A binding site made largely of helix surface, with leucine, methionine and aromatic side chains lying among charged ones, poses a double problem: a partner has to cover the nonpolar patches closely without leaving the neighbouring charges buried and unpaired. The target here is a bAvd-like domain-containing protein from Anaerolineae, possibly one domain of it, and the binder is a 125-residue nanobody.

Target sequence: MEESPIFTKTYDLLLWLIPATMKFPKEQRFVLAKRIQDTAFDFQEALLAAGMGMERTQRLQDADVLLRKLQVYIRMSVNLKFITVRQYEHVSKMTVEIGKILGGWRKKAGV

Starting nanobody: QVQLQESGGGLVQAGGSLRLSCAASGRTSSIILTGWFRQAPGKEREFVAAIDRPGTLTKYVDSVKGRFTISRDNSKNTVYLEMNSLKPEDTAVYYCGAIVRLSYNLLRPENFKYWGQGTQVTVSS

Computed backbone of the complex, before any changes:
Amino acid sequence: MEESPIFTKTYDLLLWLIPATMKFPKEQRFVLAKRIQDTAFDFQEALLAAGMGMERTQRLQDADVLLRKLQVYIRMSVNLKFITVRQYEHVSKMTVEIGKILGGWRKKAGV
Amino acid sequence: QVQLQESGGGLVQAGGSLRLSCAASGRTSSIILTGWFRQAPGKEREFVAAIDRPGTLTKYVDSVKGRFTISRDNSKNTVYLEMNSLKPEDTAVYYCGAIVRLSYNLLRPENFKYWGQGTQVTVSS
């Protein structure tokens, strides 16, 4: 039985994102930070549902959209100076790596 | 490590109801997904239902949809299987199992690292 690296990398991404977004300005914790957090959790849920065989094709497409939305919100965060450029480079590397693995899952499922 | 204990089995007439419990202890925070399987004599262990840790994703085998409901109480580290409209075909030993590592095809018995001892459910006609 082989554990997929996408789940481990997604967990690491969440462990990074939650503290980082909790440091956003107070008003942004209820707006952009919440959007980032919710999008990342929804991404993890879509992957879990696909692993459970629950509408695998649709769930993998949802995951792709969610990951792209997350990347947009992260770019907004650096443009608004809520995270540093170094933080942006770090988290972007994580999301790119996750995206490559998701692409493999989607190819395996014929999406 | 994780320990699982099933309870709530018994003898019931067709059309009746039972609620099974799967109480988890030990390193319960490592559990990603809990599932119920059942095994009738001479048959392979088959998937019945599963629920993720937050309780937001559930899956059922088609033969029990609309009759069985899986739920959880995280304050008690317990997963429940509410079984209604029971049929003689539901007669089996019911096992709960836990997944602590994610994979592409999660709901196969080999992906469940921890198992309870099972609880007998017998549905008489």
């Amino acid at each position: 039985m082989e554990e997929s690296p996408i789940f481990t990398k997604t967990y690491d991404l969440l462990l990074w994102l939650i503290p980082a977004t909790m440091k956003f300005p107070k008003e942004q914790r209820f707006v952009l930070a919440k959007r980032i957090q919710d999008t990342a959790f929804d991404f993890q849920e879509a992957l879990l549902a696909a692993g459970m065989g629950m509408e695998r094709t649709q769930r993998l497409q949802d995951a792709d959209v969610l990951l792209r939305k997350l990347q947009v919100y992260i770019r907004m965060s650096v443009n608004l100076k809520f995270i540093t450029v170094r933080q942006y480079e770090h988290v972007s590397k994580m999301t790119v790596e996750i995206g490559k693995i998701l692409g493999g899952w989607r190819k395996k499922a014929g999406v | 490590q994780v320990q699982l204990q099933e309870s709530g089995g018994g003898l019931v007439q067709a059309g009746g109801s039972l609620r099974l419990s799967c109480a988890a202890s030990g390193r319960t925070s490592s559990i990603i997904l809990t599932g119920w399987f059942r095994q009738a004599p001479g048959k392979e262990r088959e998937f019945v239902a599963a629920i993720d840790r937050p309780g937001t994703l559930t899956k059922y085998v088609d033969s029990v949809k609309g009759r069985f409901t899986i739920s959880r109480d995280n304050s008690k580290n317990t997963v429940y299987l509410e079984m209604n409209s029971l049929k003689p075909e539901d007669t089996a030993v019911y096992y709960c199992g836990a997944i602590v590592r994610l994979s592409y095809n999660l709901l196969r018995p080999e992906n469940f690292k921890y198992w309870g001892q099972g609880t007998q459910v017998t549905v008489s006609s």

All structures and outcomes here are computed, with the effect of each swap inferred from a prediction of the complex and never measured. Residues are numbered sequentially along each chain, not by an antibody scheme.

At the start, the nanobody's CDR1 and CDR2 lie against the target's helical stretch from E45 to M52 and the loop after it, while CDR3 reaches the target's N-terminal end, G51, M52, R56, W105 and K108. Each step makes one or more swaps in the nanobody and is compared with the parent, the best design up to that point.

Step 1 makes L102->Y + N105->G in CDR3, and the modelled interface deteriorates sharply. In the parent, L102 rests on the target's F7 and N105 hydrogen-bonds to the target's R56. The variant has no reliably predicted placement, so there are no new contacts to compare. A hydroxyl in a nonpolar spot or a looser, glycine-containing loop could each be responsible.

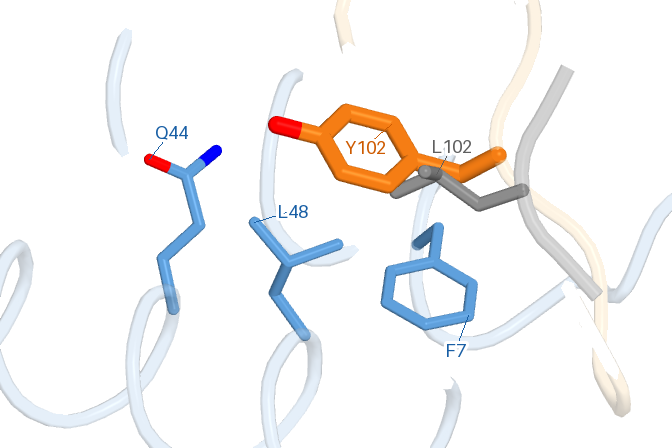
L102->Y near target F7, Q44 and L48, with the old side chain gray, the new one orange and the target's residues blue. Only one of the repeated predictions is pictured each time, with dashes for its possible hydrogen bonds; only those that persist from model to model count as bonds in the text.

Step 2, N105->D + L106->M, comes out ahead in the prediction. Aspartate turns the hydrogen bond with the target's R56 into a salt bridge. M106 keeps the leucine's backbone hydrogen bond to target G51 and its packing on G51 and M52, and also reaches L48. Charge pairing and a longer, flexible side chain are both plausible gains, though their shares are unknown. Both swaps are carried forward.

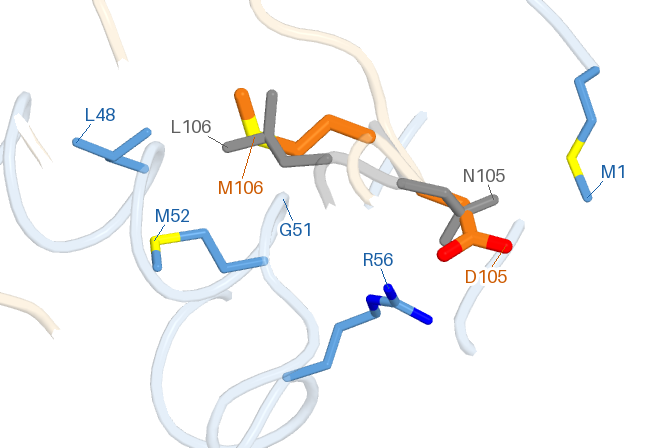
N105->D + L106->M with target L48, G51, M52 and R56.

With L102->I + Y104->L in step 3, the modelled interface deteriorates. In the current parent, L102 lies against the target's F7, L47, L48 and W105, and isoleucine loses L47. L104 keeps the tyrosine's packing on target R56, W105, K108 and A109 but lacks its backbone hydrogen bond to R56. The nanobody's D105 gains a backbone bond to target G51, which evidently does not compensate.

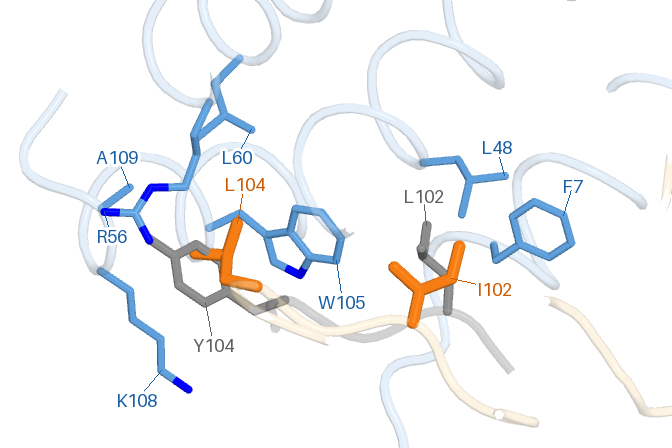
L102->I + Y104->L with target F7, L48, R56, W105, K108 and A109.

Step 4 tries L102->I + Y104->Q and comes out behind in the prediction. I102 gains a backbone hydrogen bond to the target's S4 but packs only on F7 and L48. Q104 touches target W105 and bonds to its backbone, giving up R56, K108 and A109. A broad ring may suit that surface better than a slim amide, but both Y104 variants also carry I102, so the tyrosine's own worth is not isolated.

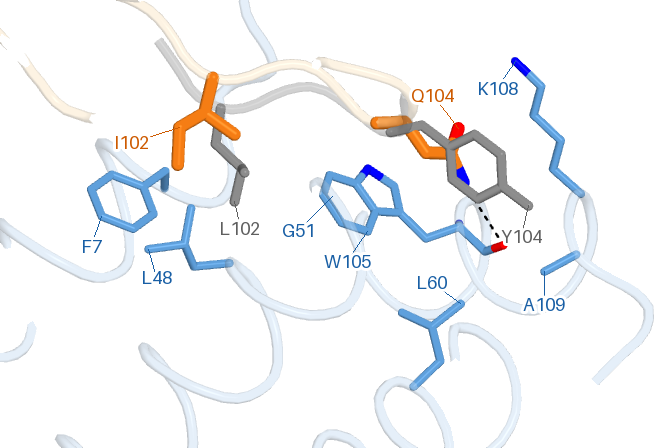
L102->I + Y104->Q with target F7, L48, W105, K108 and A109.

Step 5 is L102->W, which leaves the modelled interface about level. Tryptophan makes the backbone hydrogen bond to the target's S4 and keeps F7 and L48, but trades L47 and W105 for Q44. Elsewhere, the nanobody's Y104 loses target A109 and its M106 loses target M52. The large ring seems to shift the packing without improving it, and leucine stays.

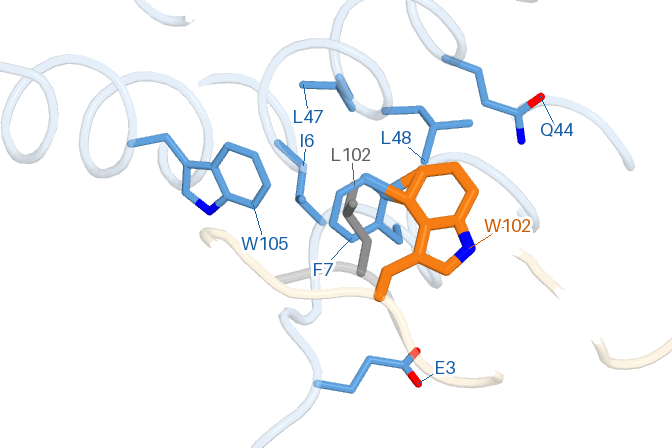
L102->W with target F7, Q44, L47, L48 and W105.

R101->K, in step 6, makes little difference to the prediction. This CDR3 arginine only grazes the target's E3, whereas lysine forms a salt bridge with it. E3 lies in the N-terminal tail, where an ion pair is probably too exposed to water to add much. The parent keeps its arginine.

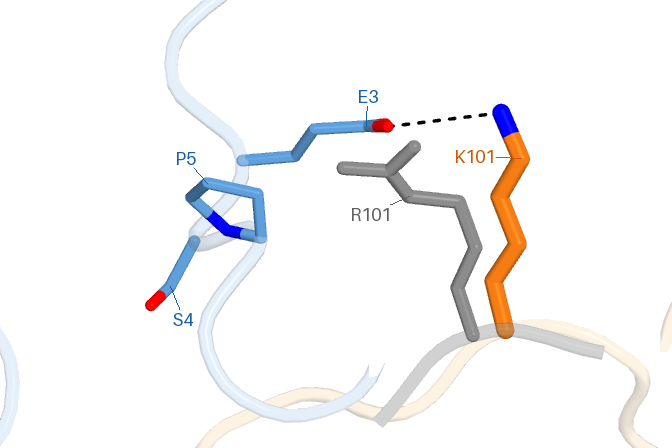
R101->K beside target E3, S4 and P5.

In step 7 the swap is L102->F, and the modelled interface improves. Phenylalanine retains the leucine's contacts with target F7, L47, L48 and W105, adds I6 and makes the backbone hydrogen bond to S4. The nanobody's L33 also picks up target L48, although Y104 and M106 shed the same contacts as in step 5. Since isoleucine and tryptophan can make the S4 bond too, the likelier advantage is a flat ring of the right size for this nonpolar pocket. F102 joins the parent.

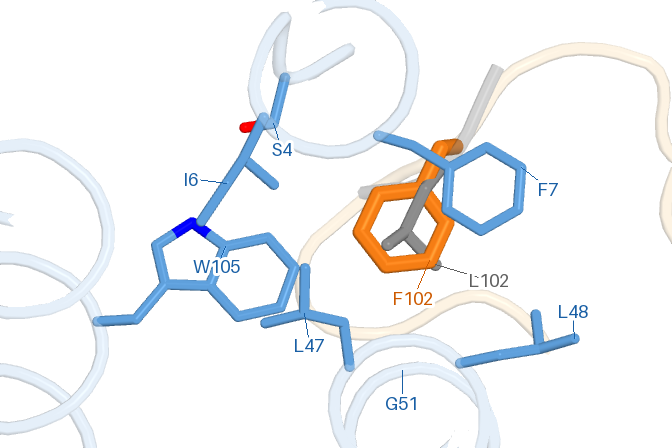
L102->F among target S4, I6, F7, L47, L48 and W105.

Step 8 introduces N111->L in CDR3, and the variant comes out behind in the prediction. Asparagine and leucine both lie against the target's M1, so the contacts do not explain the loss. The polar side chain may matter for the shape of the nanobody's own loop.

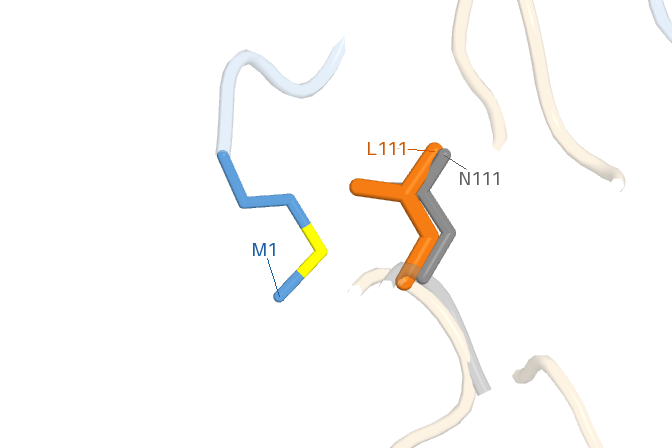
N111->L beside target M1.

After D52->V + R101->N in step 9, the modelled interface is essentially unchanged. In CDR2, valine keeps the aspartate's contact with target L48 and adds M52. N101 still touches target E3 but cannot form the salt bridge that arginine makes in this parent. The nanobody's I32 gains target F7, while its L33, L57 and K59 each lose some packing. Gains and losses may cancel, and neither swap is kept.

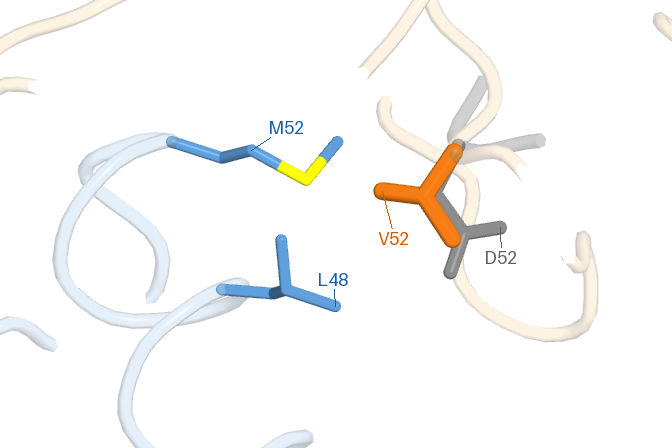
D52->V with target L48 and M52.

Step 10 puts T56->S + K59->L into CDR2, and the modelled interface deteriorates. Serine forms a hydrogen bond with the target's E45, which threonine only brushes. Leucine, however, keeps just the lysine's packing on target M54, losing the contact with M52 and the hydrogen bonds to the backbone of M52 and G53. Lysine's amine suits exposed backbone carbonyls in that turn, so its removal is the likelier cause.

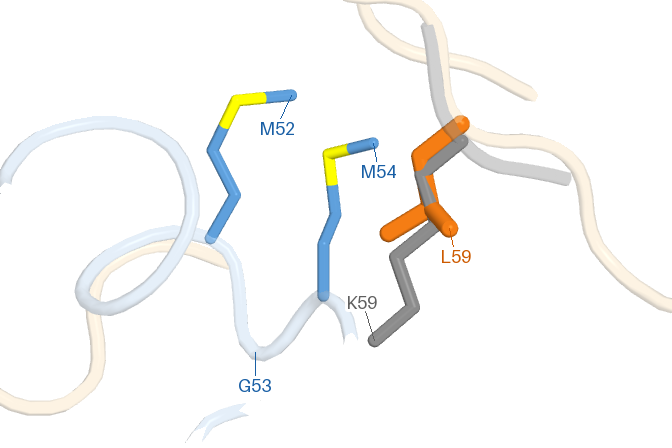
K59->L at target M52, G53 and M54.

For step 11, D52->S + K113->D, the design comes out ahead in the prediction. S52 sits on the target's L48 as aspartate did, and position 113 has no stable contact with the target before or after. The nanobody's I32 gains target F7 and its T56 bonds to target E45, while M106 leaves L48. Removing a charge beside a leucine may help, although the neutral valine in step 9 brought no net gain, and D113 could act indirectly. Both swaps pass into the parent.

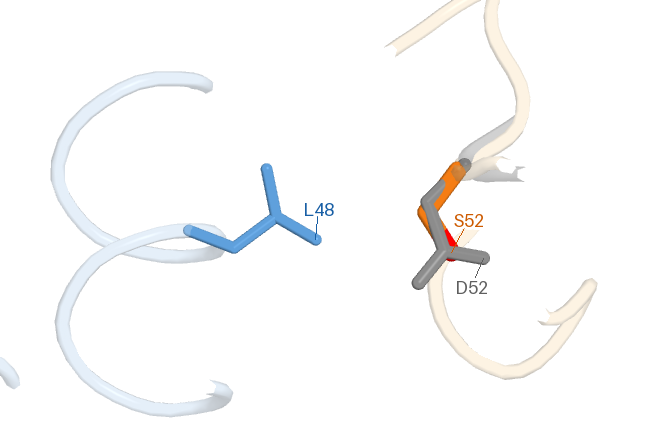
D52->S against target L48.

Step 12 combines F102->L + L107->Y and falls far behind in the prediction. In the parent, F102 fills the pocket around the target's F7 and L107 leans on the target's M52. The variant cannot be placed on the target with confidence, so contacts cannot show whether the lost ring at 102 or the added bulk at 107 matters more.

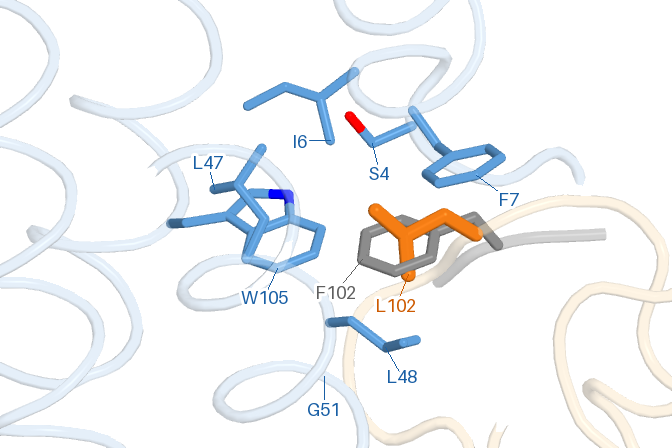
F102->L with target I6, F7, L47, L48 and W105.

With L33->F in step 13, the modelled interface deteriorates severely. This CDR1 position touches the target's L48 and M52 with either side chain, but the nanobody's K59 now loses its hydrogen bond to the backbone of target G53 and its packing on M54. The ring probably needs more room than is available and displaces the neighbouring CDR2 contacts.

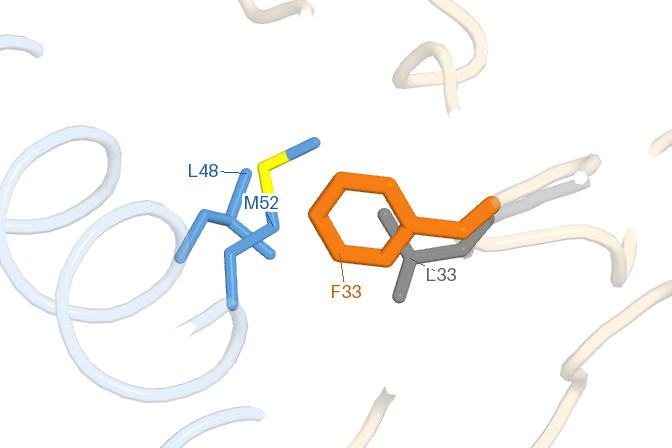
L33->F against target L48 and M52.

Step 14 makes F102->L alone, and the result lands far behind in the prediction. Leucine still meets the target's F7, L47, L48 and W105, but I6 and the backbone bond to S4 are gone. The nanobody's R101 and N111 also lose target E3 and M1, though M106 regains target M52. The phenyl ring thus appears to help hold the target's N-terminal end in place. This swap could by itself account for much of the loss in step 12.

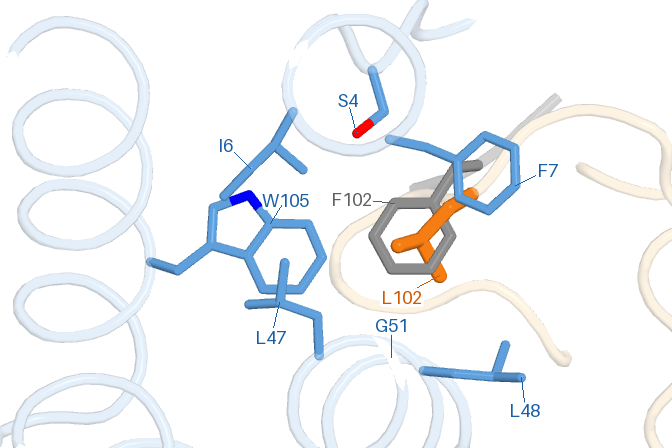
F102->L among target S4, I6, F7, L47, L48 and W105.

Under L57->H + L107->I in step 15, the modelled interface deteriorates. In CDR2, L57 spans the target's E45, L48, A49, M52 and M54. Histidine bonds to the backbone of E45 but no longer packs on E45 or L48, while I107 touches target M52 just as leucine did. The nanobody's P54 gains target L48, but its K59 loses the G53 bond and its N111 loses M1. A polar ring may cover this mostly nonpolar strip less well, though isoleucine could share the blame.

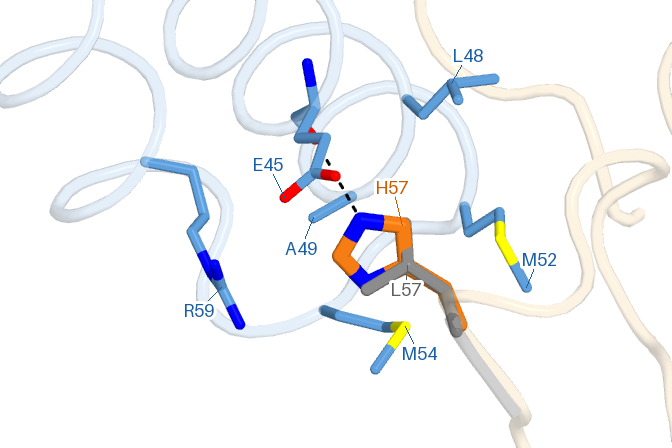
L57->H along target E45, L48, A49, M52 and M54.

Step 16, F102->E, comes out far behind in the prediction. Glutamate touches only the target's P5 and F7, losing I6, L47, L48, W105 and the S4 hydrogen bond, and the nanobody's R101 parts from target E3. A carboxylate is costly to bury among nonpolar side chains, which probably explains why it leaves most of the pocket unoccupied.

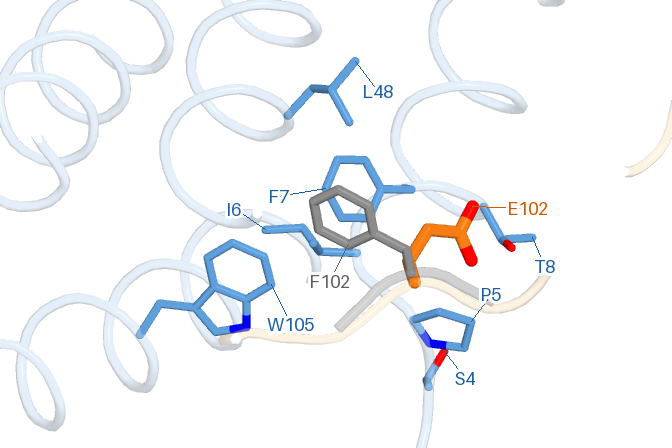
F102->E with target S4, P5, I6, F7, L48 and W105.

In step 17, S52->T + F102->I, the modelled interface deteriorates steeply. Threonine keeps target L48 and adds M52. Isoleucine holds on to target F7, L48 and W105 but loses I6, L47 and the S4 bond. The nanobody's Y104 and M106 recover some packing, while R101 loses target E3. Given step 14, the missing ring is the likelier cause, and threonine cannot be judged separately.

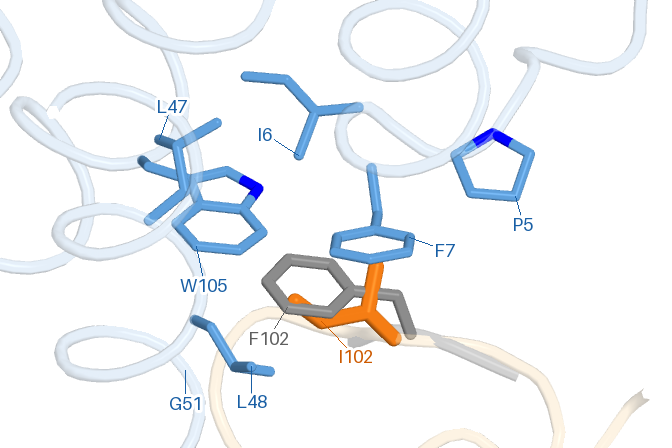
F102->I with target I6, F7, L47, L48 and W105.

Step 18 pairs F102->W + D105->N, and the variant trails far behind in the prediction. Tryptophan keeps the backbone bond to the target's S4 and packs on F7, L47 and L48, but misses I6 and W105. Asparagine reduces the salt bridge and packing with target R56 to a hydrogen bond, and the nanobody's M106 regains target L48. Tryptophan only matched leucine in step 5, so an oversized ring and the lost charge may both contribute.

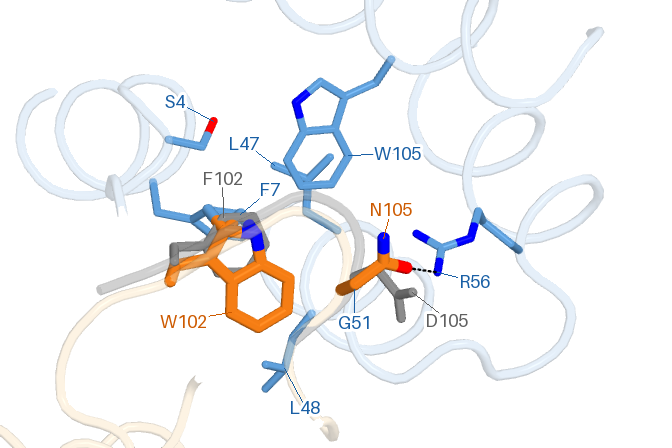
F102->W + D105->N with target S4, F7, L47, L48, R56 and W105.

The best design overall is the one from step 11, carrying D52->S + L102->F + N105->D + L106->M + K113->D. It comes out far ahead of the starting nanobody in the prediction, and its interface is modelled with confidence.

Final nanobody: QVQLQESGGGLVQAGGSLRLSCAASGRTSSIILTGWFRQAPGKEREFVAAISRPGTLTKYVDSVKGRFTISRDNSKNTVYLEMNSLKPEDTAVYYCGAIVRFSYDMLRPENFDYWGQGTQVTVSS

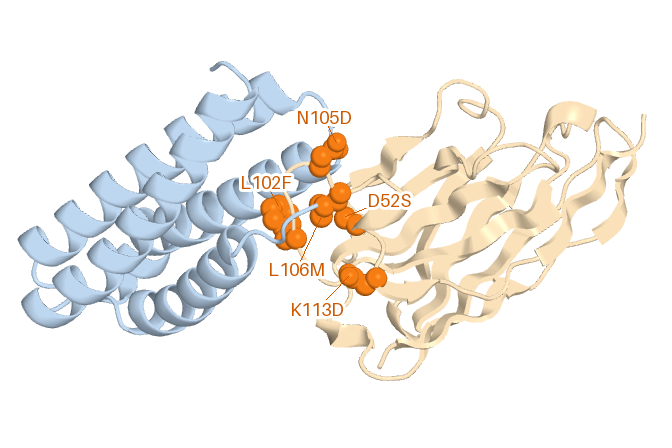
The whole final complex, with the target pale blue, the nanobody pale orange and the side chains that differ from the start as orange spheres.

For this target, the predictions most clearly favor phenylalanine at nanobody position 102, filling the pocket of target I6, F7, L47, L48 and W105 while its backbone bonds to S4. Leucine and tryptophan do less well there, and glutamate does far worse. Nearby, they favor tyrosine at 104 across target R56, W105 and K108, aspartate at 105 paired with R56, and methionine at 106 against G51, although each of these was changed only in combination.

Along the target's E45 to M54 stretch, the favored nanobody has leucines at 33, 57 and 107, a small neutral serine at 52, and lysine at 59 to bond with the target's backbone. Position 101 tolerates lysine as well as arginine, and D113 is kept without a demonstrated role. The predictions argue against an aromatic ring at 33, leucine at 111, and giving up close packing or K59's backbone bonds in exchange for a new hydrogen bond elsewhere.